Scientist: The target is a peptidase inhibitor family I36 protein: MKLRMWPLCAVSALAMLFPVTAAQAAPAAAAPACPGGSVCFYSGSDYSGKSWEWTANSGYRDLPPALHDHVGSFVANTDACFIAYQPTEKRAVHNGDWRRDYRGDFGGRMDGVGPGHC

The starting nanobody, numbered sequentially along its chain, is: EVQLLESGGGEVQPGGSLRLSCAASGFTFSAPFLSWYRQAPGKQREWVSTILNTGLTLYAESVKGRFTISRDNAKNTLYLQMSSLRAEDTAVYYCATMLSRGRQIFNPSYYDYWGQGTLVTVKP

Folding the sequences together gives this model.
Amino acid sequence: MKLRMWPLCAVSALAMLFPVTAAQAAPAAAAPACPGGSVCFYSGSDYSGKSWEWTANSGYRDLPPALHDHVGSFVANTDACFIAYQPTEKRAVHNGDWRRDYRGDFGGRMDGVGPGHC
Amino acid sequence: EVQLLESGGGEVQPGGSLRLSCAASGFTFSAPFLSWYRQAPGKQREWVSTILNTGLTLYAESVKGRFTISRDNAKNTLYLQMSSLRAEDTAVYYCATMLSRGRQIFNPSYYDYWGQGTLVTVKP
Repeated sequence: MKLRMWPLCAVSALAMLFPVTAAQAAPAAAAPACPGGSVCFYSGSDYSGKSWEWTANSGYRDLPPALHDHVGSFVANTDACFIAYQPTEKRAVHNGDWRRDYRGDFGGRMDGVGPGHC
Repeated sequence: EVQLLESGGGEVQPGGSLRLSCAASGFTFSAPFLSWYRQAPGKQREWVSTILNTGLTLYAESVKGRFTISRDNAKNTLYLQMSSLRAEDTAVYYCATMLSRGRQIFNPSYYDYWGQGTLVTVKP
């Protein structure tokens, strides 16, 4: 029997090249140490000014007077819920989150912090 | 003079329900923060729940899903509906209010007025 070869189009596996988004780097190395299970708050940007550490096992806490409406930066080494009281707003924050300049965002109206179940 | 009076405490079996009330008198019921606190024997007073005049409700993790705070401004009354009660819920329950725009919800030293308390006992 005569073999007839037809050139059939090779099925090119076109791999859809999606850009791989590089993971964001961890917070800047200049941040002071923040223990695991804590969120470290700072009144100034870039981890400057008055500081306060909140531990997740302490439950809900009001920010100290120096930090009400004045959270300039933070490092979160646990899940947390950031709270503004009036007007009321909650922001969920996750372990590994950080902000170097937070005053113009939620840090400018924050009043309290609690466990990460907002 | 401002007065707060709790009622609705009593003895219940585990898994039971109670509704606590806090009647307010001597001021306009427009306080921005209304809270329930409790104190078990031999323990410090602990925060249970808060309702703000904006409608925000907050609950201690130990009571979330079991307790519901509400207010009736027409009756000048704060409520705490408690369900699925447990032995660790045994305490004297206090209502408290802060008439100024405070920023210290979770610090009992900043509350201006306190009730006398109502005892809740959850039997073993």

Colleague: The structures and outcomes here are all computed predictions, plausible but unverified by measurement.

Scientist: Does Q104T make this binder stickier to the target?

Colleague: No, it is predicted to be about equally sticky, so the start remains the best design so far. In CDR3, glutamine hydrogen-bonds to target H68 and the backbone of L63. The shorter threonine loses both bonds but still rests against target D62, suggesting those bonds are dispensable here.

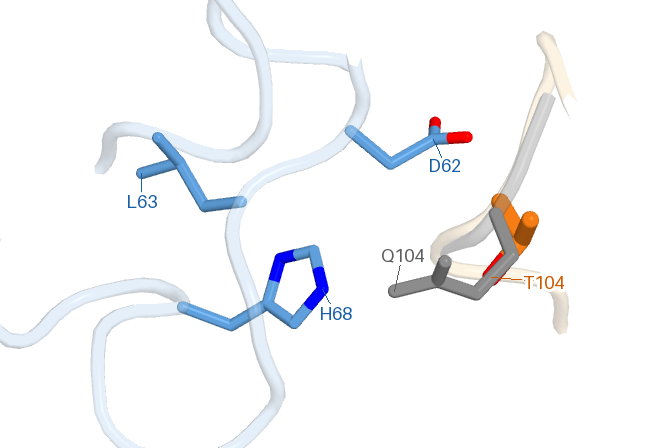
Q104T, with the old side chain gray, the new one orange, and target D62, L63 and H68 blue. In every panel, a dashed line is a polar contact in that particular model; some don't hold up in repeat predictions, and the text doesn't count them.

Scientist: Does the L52F+G102R variant hold on more tightly?

Colleague: Yes, far more tightly in the prediction, and it becomes the best design so far. In CDR2, leucine 52 touches target Y85, while the broader phenylalanine spans Y85 and T88. Nearby binder residues gain packing, although N53 loses its hydrogen bond to target Q86. CDR3 position 102 has no lasting contact before or after, so better packing at 52 is a plausible explanation, but neither substitution is tested alone.

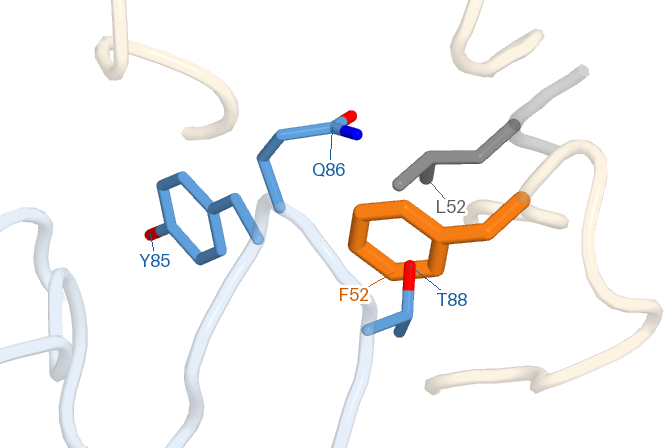
L52F beside target Y85, Q86 and T88.

Scientist: With Y59R added, is binding tightened or loosened?

Colleague: Seemingly neither, as modelled, so it is not kept. This CDR2 tyrosine only grazes target Y60, leaving little to lose. Arginine brings a positive charge near target K90, apparently at little cost.

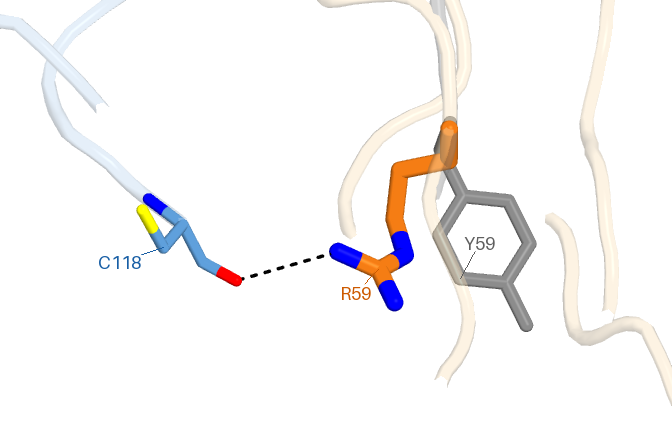
Y59R with target C118.

Scientist: Suppose I introduce R103T+I105N. What happens to binding?

Colleague: Predicted binding falls sharply, and the pair is dropped. In CDR3, R103 forms salt bridges with target D69 and D111 and contacts H68, while I105 lies against target Y85. Removing both the charge and the hydrophobic side chain plausibly undermines the loop's hold, but the variant cannot be placed reliably, so its contacts are unknown.

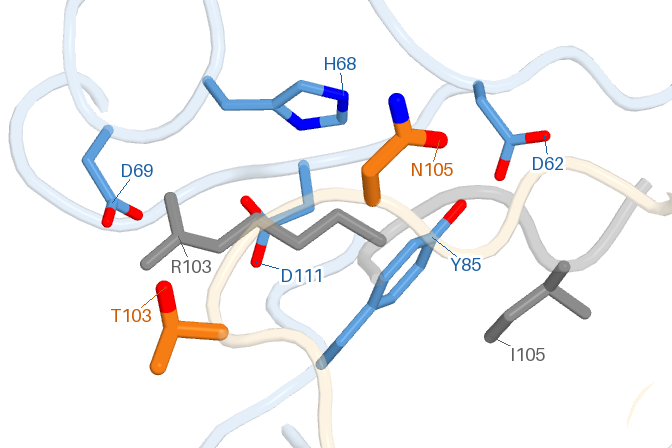
R103T+I105N laid onto the earlier design's pose, with target D62, H68, D69, Y85 and D111.

Scientist: Does Y59Q+Q104D make the binder stickier?

Colleague: No, it is predicted to be less sticky, and neither is kept. Binder position 59 still only brushes target Y60. Aspartate 104 loses the hydrogen bond to target H68 and puts a negative charge beside D62. Since threonine loses that bond harmlessly, repulsion is the likelier explanation, though Y59Q may contribute.

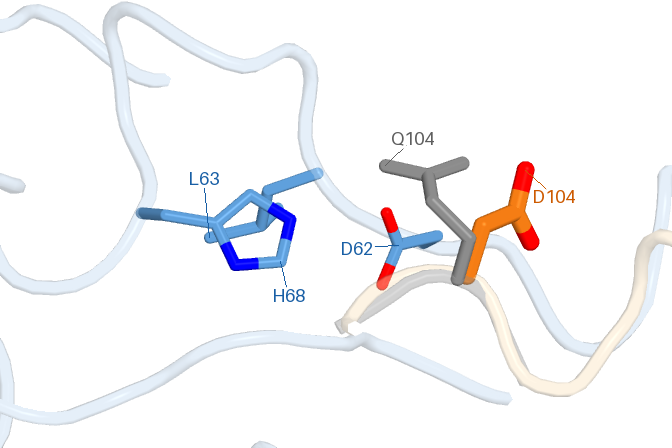
Q104D beside target D62, L63 and H68.

Scientist: Does the L56F+N107I variant hold on more tightly?

Colleague: Seemingly not; its modelled grip loosens, so it is set aside. Leucine 56 in CDR2 lies along target T88, E89 and K90, whereas the rigid phenylalanine ring misses E89, perhaps fitting less well. CDR3 position 107 hardly meets target D62 either way, though isoleucine could affect the loop itself.

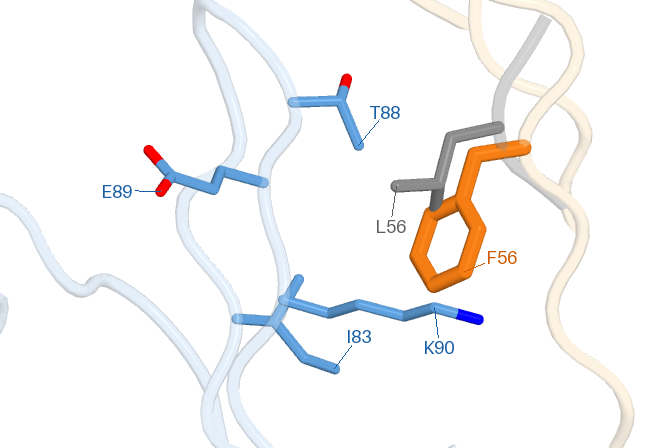
L56F beside target I83, T88, E89 and K90.

Scientist: With P32S, is binding tightened or loosened?

Colleague: Tightened, by the look of the prediction, and P32S joins the best design so far. Neither residue at this CDR1 position makes sustained contact, but its neighbor F33 now settles against target Y85 and Q86, while binder R103 leaves Y85. Removing proline's backbone constraint may let the loop seat F33 better.

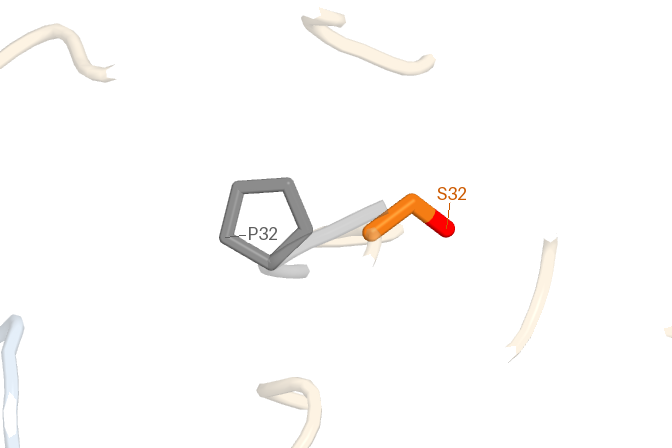
P32S, with no target residue close enough to be drawn.

Scientist: What happens to binding if I introduce Q104R+I105H?

Colleague: Computed binding drops a long way, so both are discarded. Arginine 104 reaches target P65 but loses the hydrogen bond to H68, and binder R103 loses its backbone bond to that same histidine. Position 105 still contacts target D62 and Y85, now with a more polar side chain. The bulkier pair may unsettle CDR3.

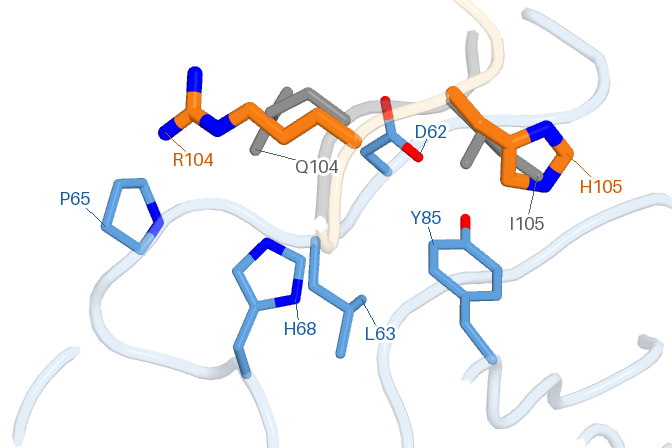
Q104R+I105H among target D62, L63, P65, H68 and Y85.

Scientist: Does F52M+I105V make the binder stickier?

Colleague: No, less sticky in the prediction, and the best design so far stands. Methionine 52 still touches target Y85 and T88, and valine 105 keeps target D62 and Y85. A flexible chain replacing a ring and a shorter branch may fill the space less well. Binder F33 also loses target Q86, and binder L58 loses target K90.

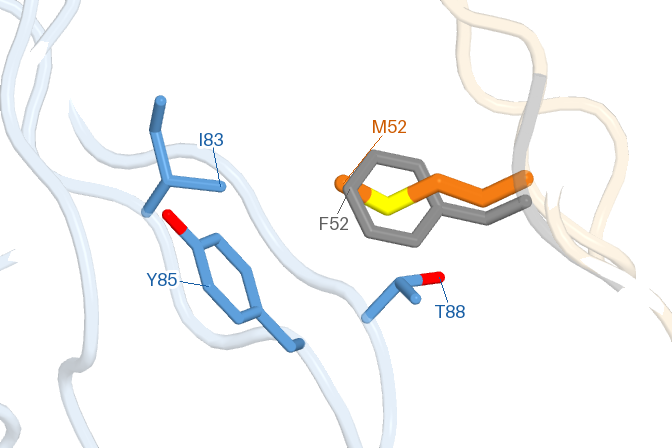
F52M beside target I83, Y85 and T88.

Scientist: Does the F33M+R103Y variant hold on more tightly?

Colleague: Seemingly not; its predicted grip loosens, and it is not carried forward. Methionine 33 gives up the ring's contacts with target Y85 and Q86. Tyrosine 103 lies against those two residues, but loses arginine's hold on target H68 and its salt bridges to D69 and D111. Either loss could matter.

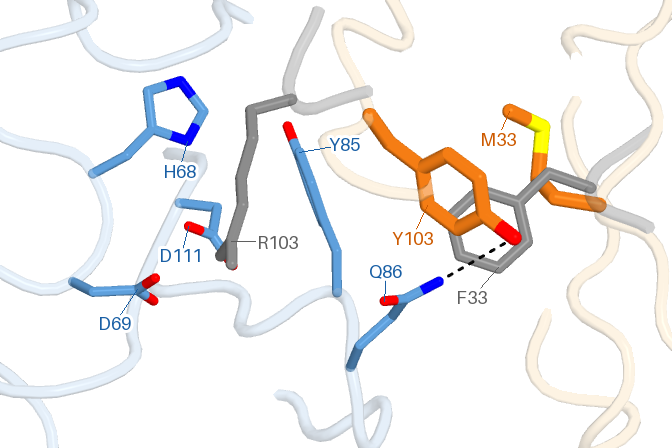
F33M+R103Y with target H68, D69, Y85, Q86 and D111.

Scientist: With I105M+F106T, is binding tightened or loosened?

Colleague: Loosened, as modelled, so neither stays. Methionine 105 preserves isoleucine's contacts. In CDR3, F106 spreads across target Y60, R61 and D62, and the small threonine trades that packing for an extra hydrogen bond to D62, probably a poor exchange. CDR2 also loses contacts with target E89 and K90.

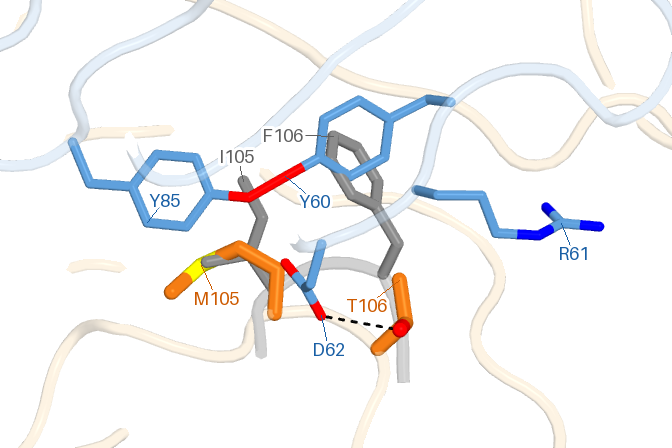
I105M+F106T beside target Y60, R61, D62 and Y85.

Scientist: Suppose I introduce F52L+I105N. What happens to binding?

Colleague: It is predicted to decrease greatly, and the pair is rejected. Binder F52 and I105 both lean on target Y85, so shrinking one and making the other polar may strip away its hydrophobic cover. No dependable bound arrangement emerges to confirm that.

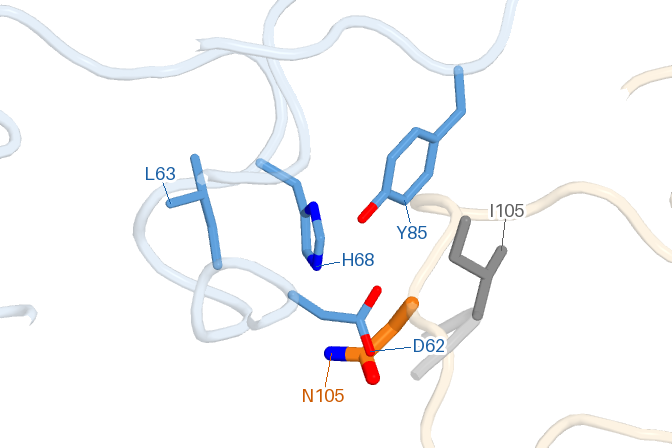
I105N laid onto the earlier design's pose, with target D62, L63, H68 and Y85.

Scientist: Does F106M+N107R make the binder stickier?

Colleague: No, it is expected to be about equally sticky, so the best design so far is unchanged. Methionine 106 covers target Y60, R61 and D62 as phenylalanine does, suggesting that a large hydrophobic chain can serve without a ring. Arginine 107 only skims target D62, and some CDR2 contacts disappear without an evident net cost.

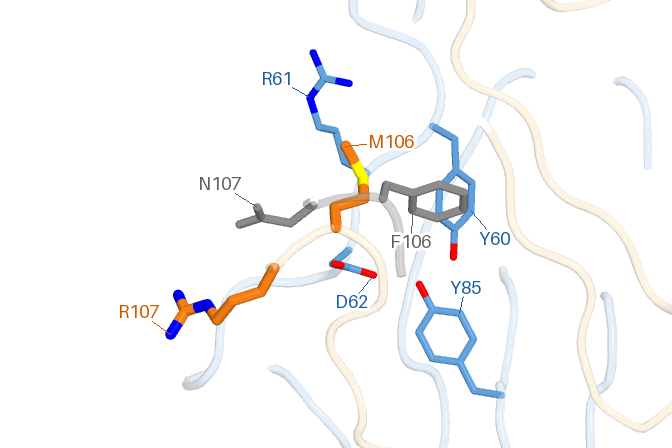
F106M+N107R with target Y60, R61, D62 and Y85.

Scientist: Does the F52S+I105Y variant hold on more tightly?

Colleague: No, its computed grip is far looser, and it is dropped. Tiny serine 52 no longer reaches target Y85 or T88. Tyrosine 105 retains target D62 and Y85, but binder F33 loses its packing and binder T54 its hydrogen bond to target T88. A gap on one side of Y85 and extra bulk on another may disrupt this patch.

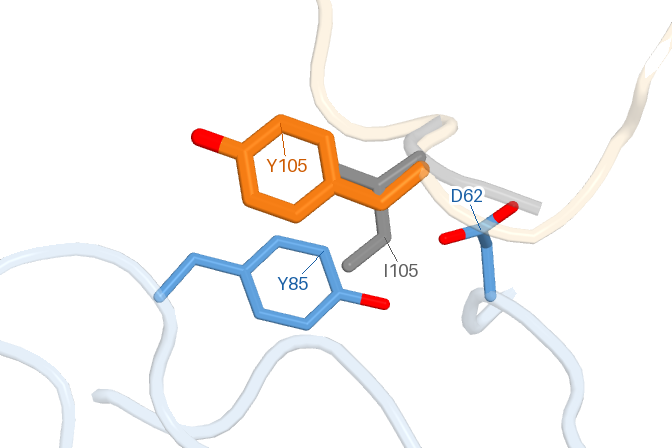
I105Y beside target D62 and Y85.

Scientist: With L56Y+Q104K, is binding tightened or loosened?

Colleague: Loosened, according to the prediction, so neither is kept. Tyrosine 56 maintains leucine's contacts with target T88, E89 and K90. Lysine 104 exchanges a hydrogen bond to target H68 for one to the L63 backbone. These modest changes do not readily explain the decline.

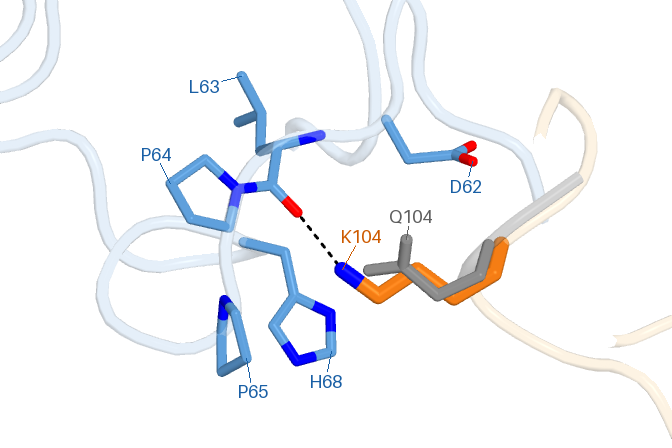
Q104K among target D62, L63, P64, P65 and H68.

Scientist: What happens to binding with L56Q+Y59R?

Colleague: Predicted binding increases, and both enter the best design so far. Glutamine 56 gives up packing against target E89 and K90, but stays against T88, and its amide can now hydrogen-bond to that residue's backbone. Arginine 59 again sits near the like charge of target K90. Since Y59R alone makes little difference in an earlier design, L56Q is the likelier contributor.

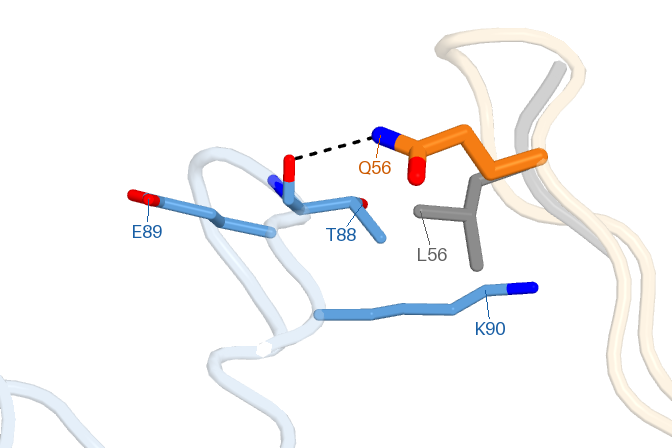
L56Q beside target T88, E89 and K90.

Scientist: Does Q104R+F106Y make the binder stickier?

Colleague: No, it is predicted to be far less sticky and is discarded. Tyrosine 106 keeps phenylalanine's contacts. Arginine 104 loses the hydrogen bonds that glutamine makes here to target L63 and H68, and binder R103 again loses its backbone bond to H68. That recurrence suggests arginine 104 disturbs the loop, although it is never tested alone.

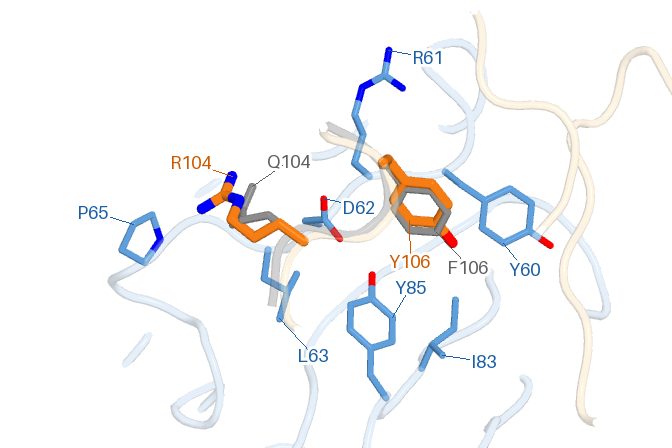
Q104R+F106Y with target Y60, R61, D62, L63, P65, I83 and Y85.

Scientist: Does the T54H+R102I variant hold on more tightly?

Colleague: Seemingly not; its modelled grip loosens, so neither is retained. Where arginine 102 only grazes target Y85, isoleucine rests against Y85 and Q86 and bonds to Q86 through its backbone. However, histidine 54 in CDR2 loses threonine's contact with target T88, and binder F33 leaves Y85. Those losses may outweigh the gains.

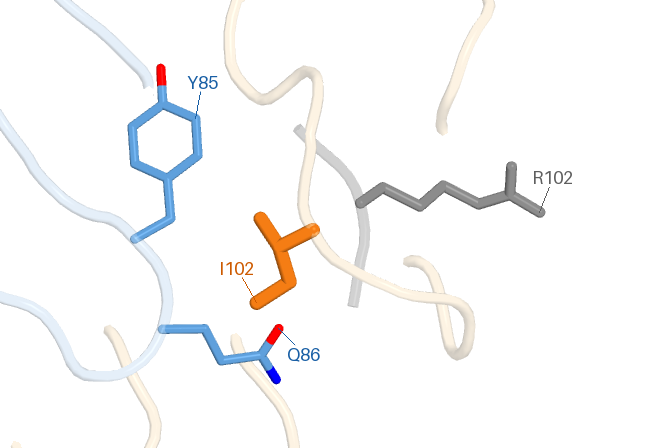
R102I beside target Y85 and Q86.

Scientist: Which design ranks best overall?

Colleague: The one carrying P32S+L52F+L56Q+Y59R+G102R. It is predicted to bind far better than the start, with a confidently modelled interface: EVQLLESGGGEVQPGGSLRLSCAASGFTFSASFLSWYRQAPGKQREWVSTIFNTGQTLRAESVKGRFTISRDNAKNTLYLQMSSLRAEDTAVYYCATMLSRRRQIFNPSYYDYWGQGTLVTVKP

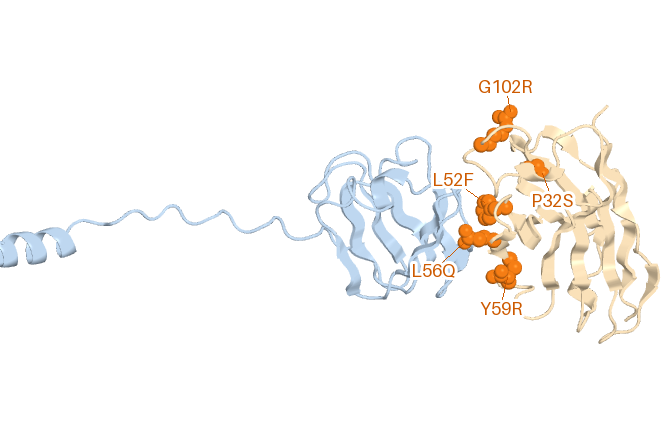
The final complex, with the target pale blue, the binder pale orange, and side chains that differ from the start as orange spheres.

Scientist: What does this target want from a binder?

Colleague: The predictions favor hydrophobic cover around target Y85, supplied by binder F33, F52 and I105, with serine preferred over proline at 32. In CDR3, they favor arginine at 103 to meet target H68 and D69, a neutral polar glutamine or threonine at 104, and a large hydrophobic residue at 106 across target Y60, R61 and D62. The backbone at binder 105 and 106 also hydrogen-bonds to target D62. In CDR2, threonine 54 and glutamine 56 appear to suit target T88.

They disfavor either charge at binder 104, smaller or polar residues at 52, replacing R103 or I105, a small residue at 106, and aromatic rings at 56. Most of that evidence comes from paired substitutions, so each individual preference remains an inference.